Client: A methionine lies in the middle of a helical face on my target, a bacterial STAS/SEC14 domain-containing protein. How do changes to my 94-residue minibinder fare against that site?

The target sequence, possibly a single domain: MNTIKIKVSPLDLLQAIQQLSQPELDQFIETFLQFKAQKIAPNLSKQESELLLKINQDLPLELQHQYQILIEKRHQETLTESEYEQLLELTEQVEKYQAQRMEYLTQLAQIRQVSLTTLITQMGVKSINND

The starting design: RRRFRRRDGDDDDDDEKLERLKAKQAAKRAERLAPVIRLIAEELAKKGESSEVIIIIVIILIIAIVYSYYYDDFSPFWRILEKIFELLLALPRR

Backbone model:
Amino acid sequence: MNTIKIKVSPLDLLQAIQQLSQPELDQFIETFLQFKAQKIAPNLSKQESELLLKINQDLPLELQHQYQILIEKRHQETLTESEYEQLLELTEQVEKYQAQRMEYLTQLAQIRQVSLTTLITQMGVKSINND
Amino acid sequence: RRRFRRRDGDDDDDDEKLERLKAKQAAKRAERLAPVIRLIAEELAKKGESSEVIIIIVIILIIAIVYSYYYDDFSPFWRILEKIFELLLALPRR
Repeated sequence: MNTIKIKVSPLDLLQAIQQLSQPELDQFIETFLQFKAQKIAPNLSKQESELLLKINQDLPLELQHQYQILIEKRHQETLTESEYEQLLELTEQVEKYQAQRMEYLTQLAQIRQVSLTTLITQMGVKSINND
Repeated sequence: RRRFRRRDGDDDDDDEKLERLKAKQAAKRAERLAPVIRLIAEELAKKGESSEVIIIIVIILIIAIVYSYYYDDFSPFWRILEKIFELLLALPRR
């Protein structure tokens, strides 16, 4: 079955909306606002949720424990050379993870800044009227 | 400087290898830290924070760096950077 795409001008839509009764117009406005909110809010919430999961993902608990043991041994000056090499490798993994976590925080900040600006613009008349 | 308590005298090549590994680690650390520090500096400039707030943040970072070198552990310094960034961008606390 073929779908037919029909272009409707904004003027045609305005004429159709003007023919609605007051209750029909109120319902149309509510439906349109709900559609817009769903399109914006679910998308931003999904991206934000995925980033929050990545930001809150800790290193495997075994790696954290092993790192802390080796750090304590270094502080007490009881590391062997083999353990020092292990600590250097673990330090690389920990610092790589910490840098990656900062990258995710940066992405989250960008999403939140865009989302706030978009909401203010779309609600602009009401937000400005409030002060 | 004094990472080890005692060493065998017949393993001089191991000492040289360890120094190269330490230098490689320091280089990678600098490579990872530089972009983050630049990002925080840019956000401070954009936000137009008062000179007093900027000075306090710099002092905290200097203290954290000195402690990180003393303990040879940069994990606390990374956490301080994250907290400063979260405060600058008003991110939710955990």

Consultant: The methionine is target M102. Binder helix 3 covers it, while helix 1 runs past target glutamates E81, E85, E92 and E95. All structures and binding outcomes here are computed, not measured. Each mutant is compared with the working design, the best so far.

Client: What does K17G/D73L do?

Consultant: Predicted binding is sharply reduced. The mutant removes K17's salt bridge to target E85 and loop residue D73's hydrogen bond to target Y67. No reliable placement emerges, so either could be responsible.

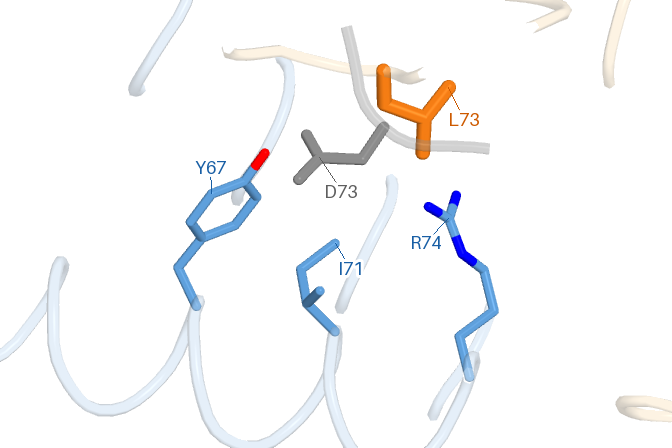
D73L near target Y67, I71 and R74, with the old side chain gray, the new orange and the target blue. In every panel, a dashed line is a polar contact in that particular model; a bond that most other predictions lack is treated as absent in the text.

Client: And R32Q/S75E?

Consultant: It is predicted to be very harmful. R32 pairs with target E92 and lies against K96 and A99, whereas S75 only grazes the target. Losing positive charge and adding negative may suit this acidic surface poorly, though the complex is too uncertain to tell.

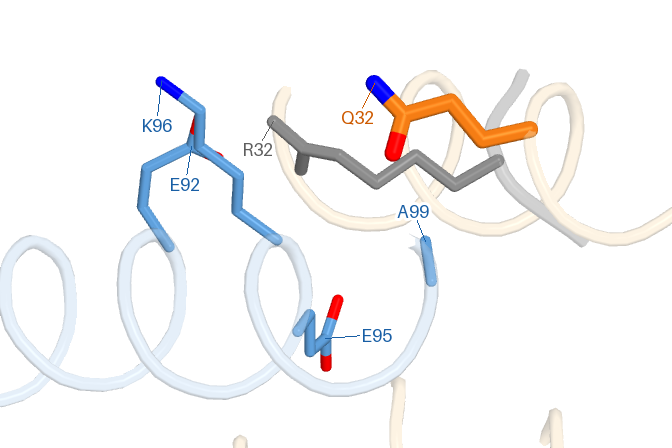
R32Q overlaid on the earlier pose, with target E92, E95, K96 and A99.

Client: How about Q25R/F74R/L91N?

Consultant: Predicted binding is greatly reduced. Q25 rests against target L88 and T91, where arginine might be crowded. The other replacements remove hydrophobic side chains with little or no target contact. Without a dependable model, the cause stays open.

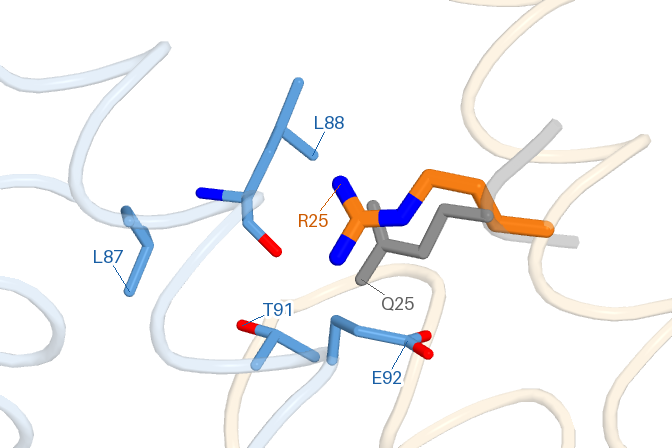
Q25R overlaid on the earlier pose, with target L87, L88, T91 and E92.

Client: What about D73Q/R94Q?

Consultant: This is predicted to be severely harmful, and the docking is uncertain. R94 has no lasting contact, which casts suspicion on D73. Glutamine can still hydrogen-bond, but may be too long to meet target Y67 the same way.

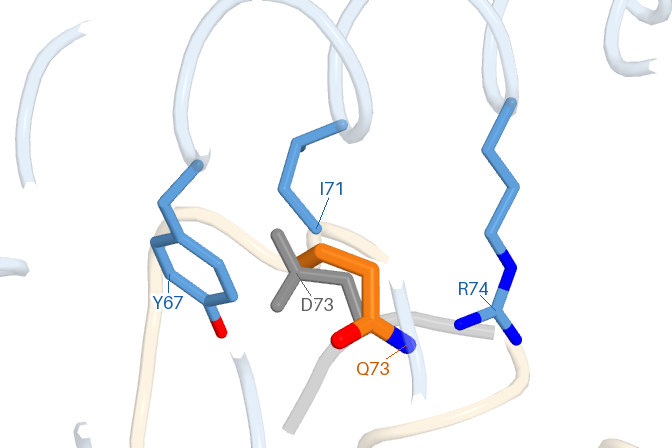
D73Q beside target Y67, I71 and R74.

Client: And R5K/D72P/E82F?

Consultant: Predicted binding is much reduced, with no trustworthy arrangement. R5 has no regular partner, but D72 forms a salt bridge and a backbone hydrogen bond with target R74, and E82 pairs with target R101. Proline also constrains the loop. These effects cannot be separated.

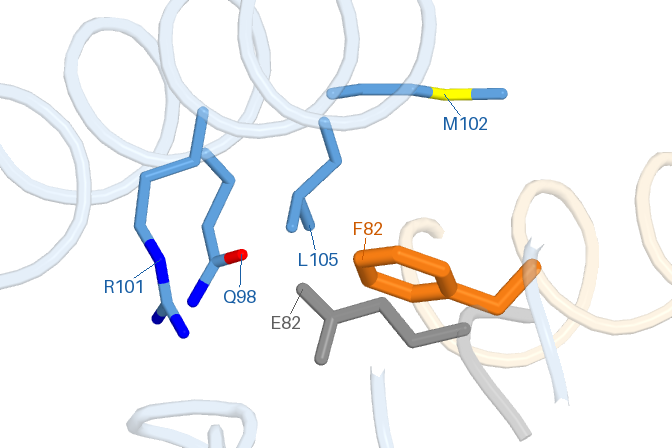
E82F among target Q98, R101, M102 and L105.

Client: What happens with R3E/K28A?

Consultant: Predicted binding is reduced, and the placement becomes unreliable. Alanine cannot make K28's salt bridge to target E92. R3 has no settled contact, although reversing its charge could also matter.

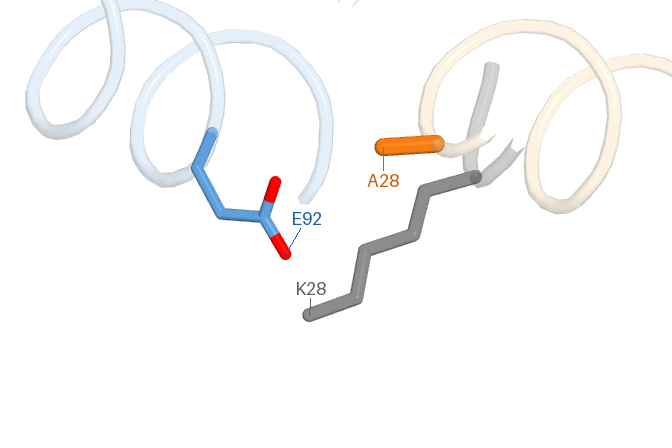
K28A opposite target E92.

Client: And W78F/E86I?

Consultant: The pair is predicted to be very harmful. W78 spreads across target Q98, A99 and M102, while E86 just brushes target L105. A smaller ring may cover that patch poorly, but no credible complex confirms it.

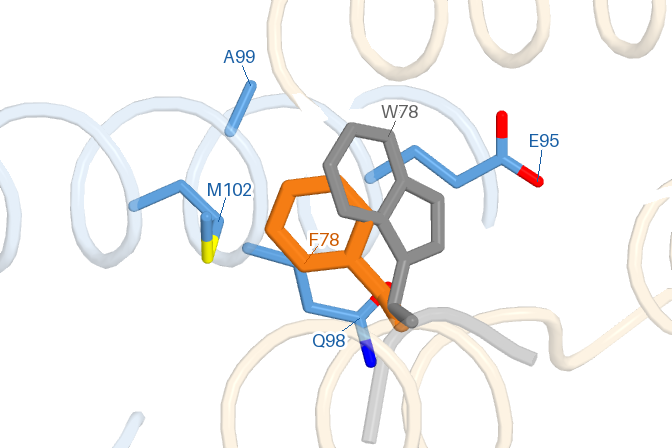
W78F overlaid on the earlier pose, with target E95, Q98, A99 and M102.

Client: How does R7Y/E82D fare?

Consultant: Predicted binding is strongly reduced, and the binder finds no definite position. R7 has no consistent partner. Aspartate keeps E82's charge, but may be too short to reach target R101 and M102.

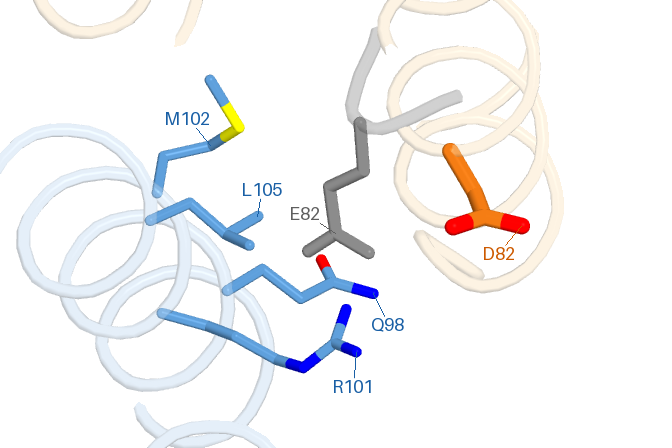
E82D overlaid on the earlier pose, with target Q98, R101, M102 and L105.

Client: What of F85Y/P92Q?

Consultant: It is predicted to be highly harmful, leaving the geometry unresolved. F85 nestles against target M102, L105 and T106, where burying an added hydroxyl could be costly. Binder P92 makes no sustained contact.

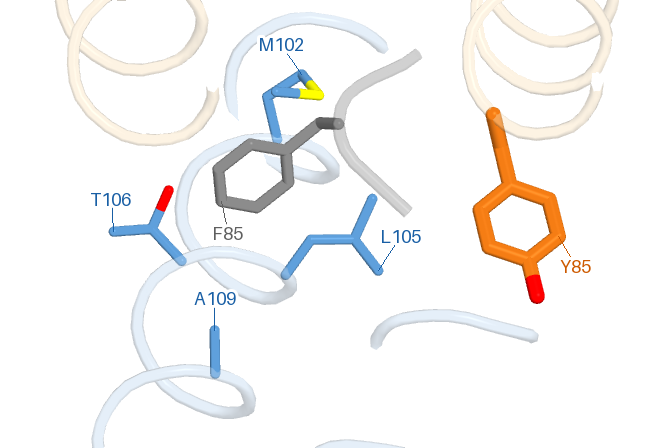
F85Y overlaid on the earlier pose, with target M102, L105, T106 and A109.

Client: And D72Q/F85Y?

Consultant: Predicted binding is again far reduced, without a reliable complex. Tyrosine is the shared suspect, but glutamine also removes D72's charge pairing with target R74. The starting sequence remains the working design.

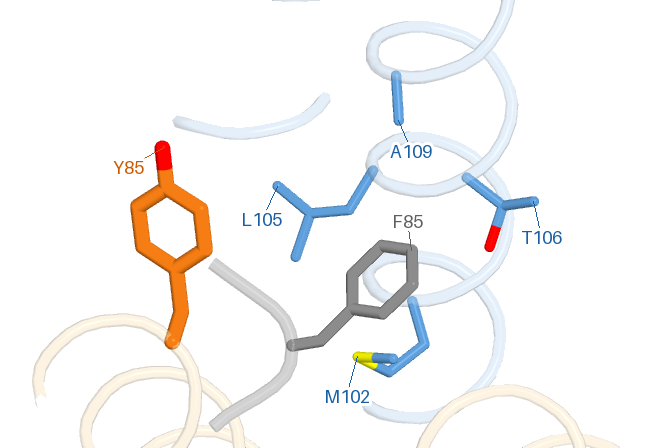
F85Y from this mutant, overlaid on the earlier pose by target M102, L105, T106 and A109.

Client: What about F4Y/F85L?

Consultant: Predicted binding is improved, so this becomes the working design. L85 keeps target M102 but gives up L105 and T106, and binder E86 now meets L105. In the N-terminal loop, Y4 touches target E77 where F4 touched E81. A compact nonpolar residue may fit position 85 better, though either replacement could supply the gain.

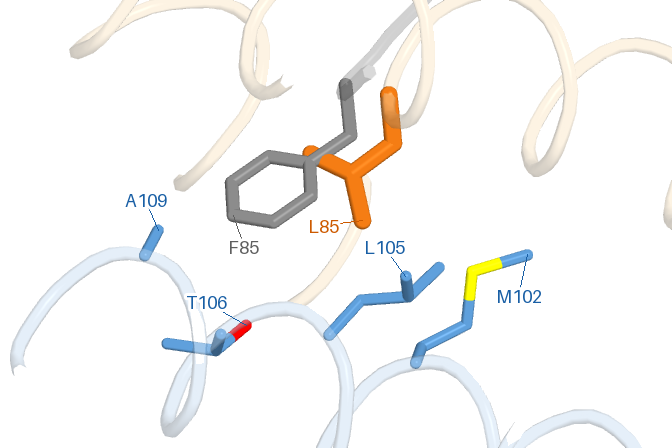
F85L facing target M102, L105, T106 and A109.

Client: And Y4W/E86H?

Consultant: It is predicted to be very harmful. Bulkier rings replace the residues touching target E77 and L105. They may not fit, but the model is too uncertain to show that.

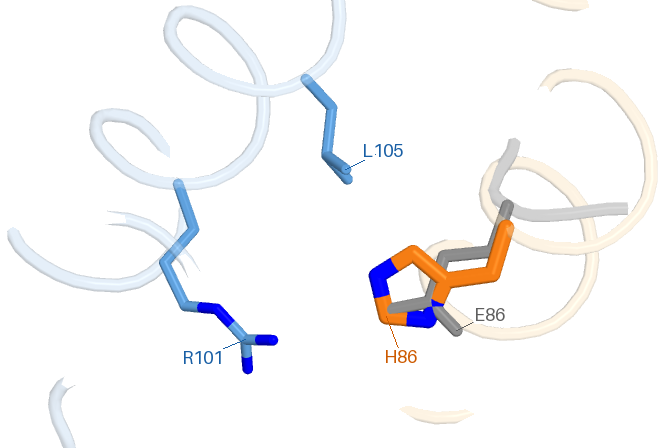
E86H overlaid on the earlier pose, with target R101 and L105.

Client: How about R3Q/Q25A?

Consultant: Predicted binding is essentially unchanged, and the mutant is not kept. Position 3 stays disengaged. Alanine loses Q25's hydrogen bond to the target L88 backbone and its contact with T91, while binder R32 switches from target E92 to E95. Q25 appears dispensable.

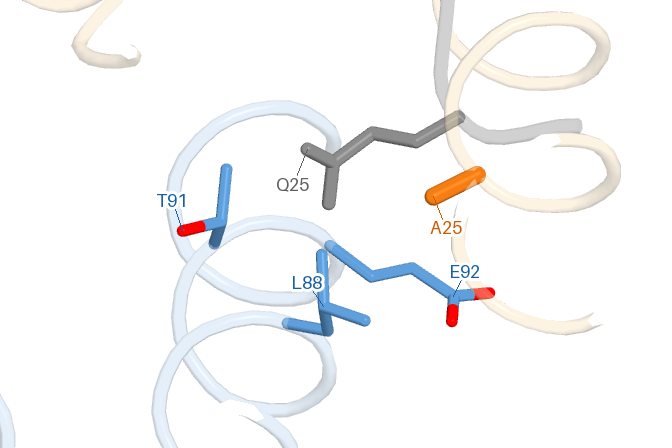
Q25A beside target L88, T91 and E92.

Client: What does R7E/S75R/R79D do?

Consultant: It is predicted to be helpful and is carried forward. Previously unengaged, position 7 now touches target T80, and position 79 hydrogen-bonds to target Q98. R75 lies against target V94, giving up serine's hydrogen bond to Y67, which binder D73 takes over. The wider contact may explain the gain.

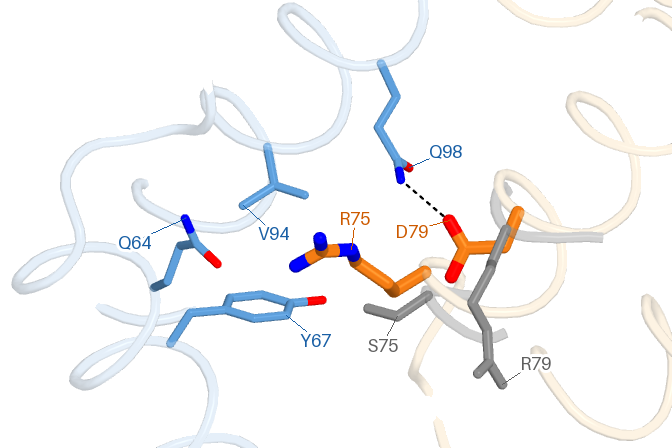
S75R and R79D with target Q64, Y67, V94 and Q98.

Client: And R3P/E82W?

Consultant: Predicted binding is improved, and both replacements stay. R3 sits unfavorably near target R74, whereas proline settles against R74 and Y84. Tryptophan sacrifices the salt bridge to target R101 but covers I55, R101, M102 and L105. Relieved repulsion and added nonpolar burial are both plausible causes. The earlier mutant with an aromatic here also altered D72, which might explain the contrast.

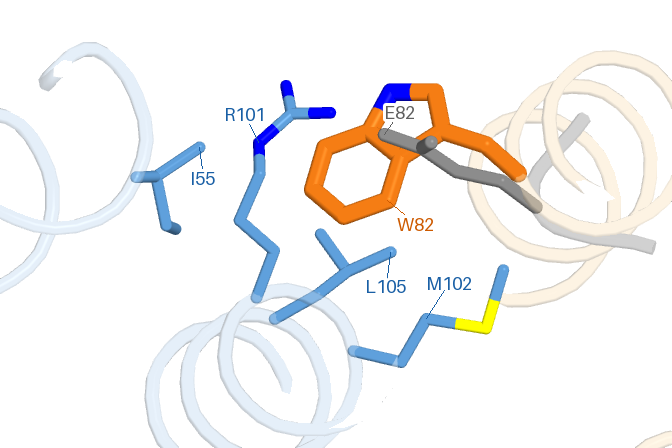
E82W among target I55, R101, M102 and L105.

Client: What about V36L/K47Q?

Consultant: The pair is predicted to be helpful and joins the working design. Position 36 touches target M102 before and after, and position 47 has no stable partner. The contacts don't explain the gain, though leucine generally suits a helix better than valine.

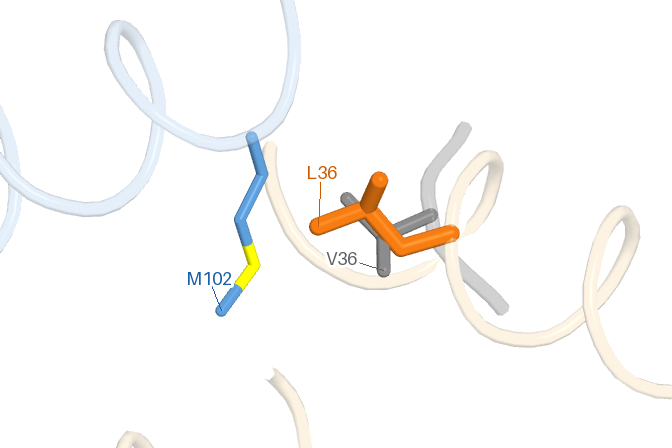
V36L next to target M102.

Client: And P35K/L44Q?

Consultant: Predicted binding is reduced. Neither original residue engages the target, and K35 adds a salt bridge to target E103. However, the binder shifts, and its P3 and Y70 lose target R74. Removing proline may reshape helix 1, at a cost the new bridge doesn't repay.

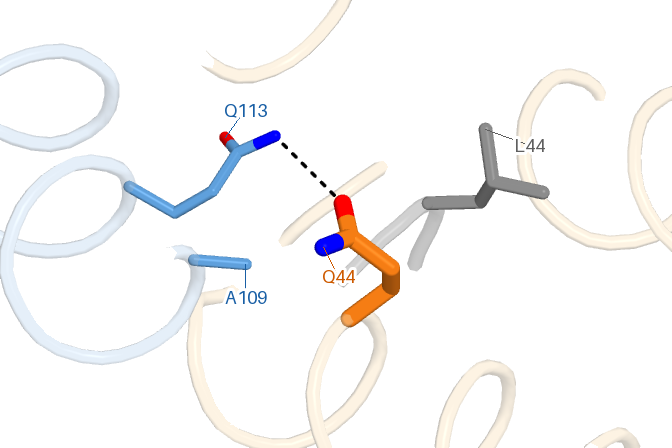
L44Q near target A109 and Q113, with the old binder overlaid on the new pose.

Client: How does P3E/E86I fare?

Consultant: It is predicted to be very harmful. I86 sits closer against target L105, but E3 loses proline's hold on target R74 and Y84. The binder moves, and its Y4 and R5 release target L79, suggesting that the N-terminal loop loses its anchorage.

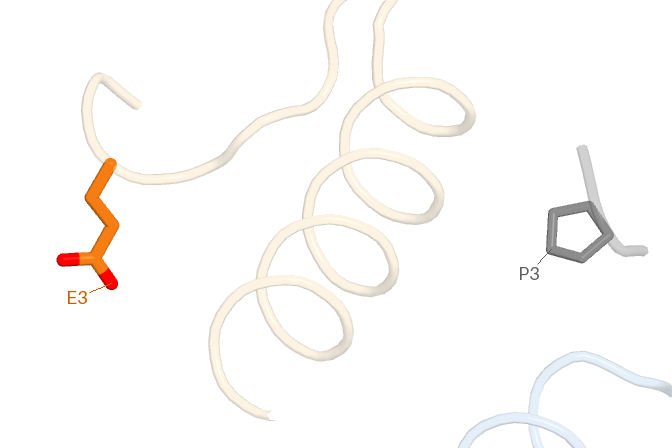
P3E with the old binder overlaid on the new pose, and no target residue near enough to draw.

Client: And E43Q/L44Q/R93N?

Consultant: Predicted binding is heavily reduced. None of these positions has a regular partner beforehand, and N93 gains none. Both glutamines hydrogen-bond to the target backbone around L116, but the binder shifts and its L18 leaves target E81. The new bonds may come at the expense of the overall fit.

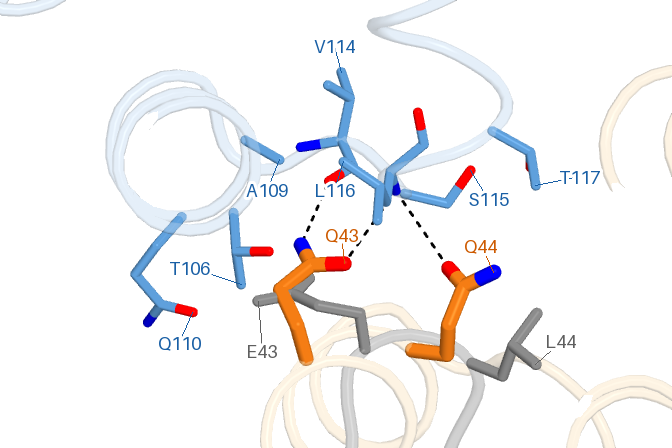
E43Q and L44Q near target T106, V114, S115 and L116, with the old binder overlaid on the new pose.

Client: Which design comes out best?

Consultant: The one carrying R3P/F4Y/R7E/V36L/K47Q/S75R/R79D/E82W/F85L. Its predicted binding is greatly improved over the start, and its interface is modelled with confidence.

Its sequence: RRPYRREDGDDDDDDEKLERLKAKQAAKRAERLAPLIRLIAEELAKQGESSEVIIIIVIILIIAIVYSYYYDDFRPFWDILWKILELLLALPRR

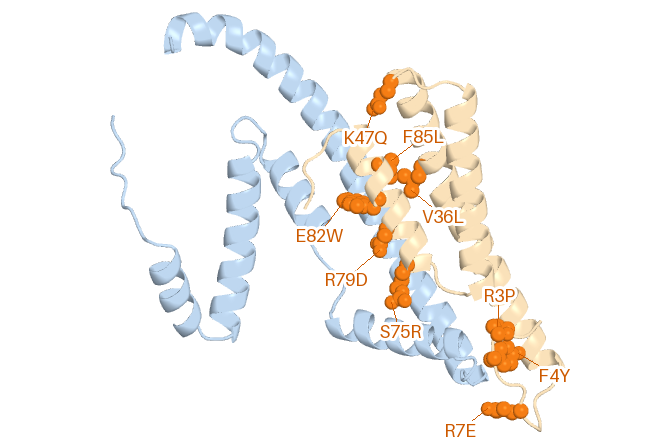
The final complex, with the target pale blue, the binder pale orange and changed side chains as orange spheres.

Client: So what does this target want?

Consultant: The predictions favor nonpolar cover around target M102 and L105, from tryptophans at binder positions 78 and 82 and leucines at 36 and 81, with leucine preferred to tyrosine at 85. They favor positive side chains at 17, 28, 29 and 32, opposite target E85, E92 and E95. Around target R74, H75 and Y84, they favor the binder's aspartates at 72 and 73, with P3 and Y4 seating the N-terminal loop.

They argue against stripping those charges, shrinking W78, shortening position 82 or adding polar contacts that displace the binder. Every mutant combines replacements, so each single-position preference remains an inference.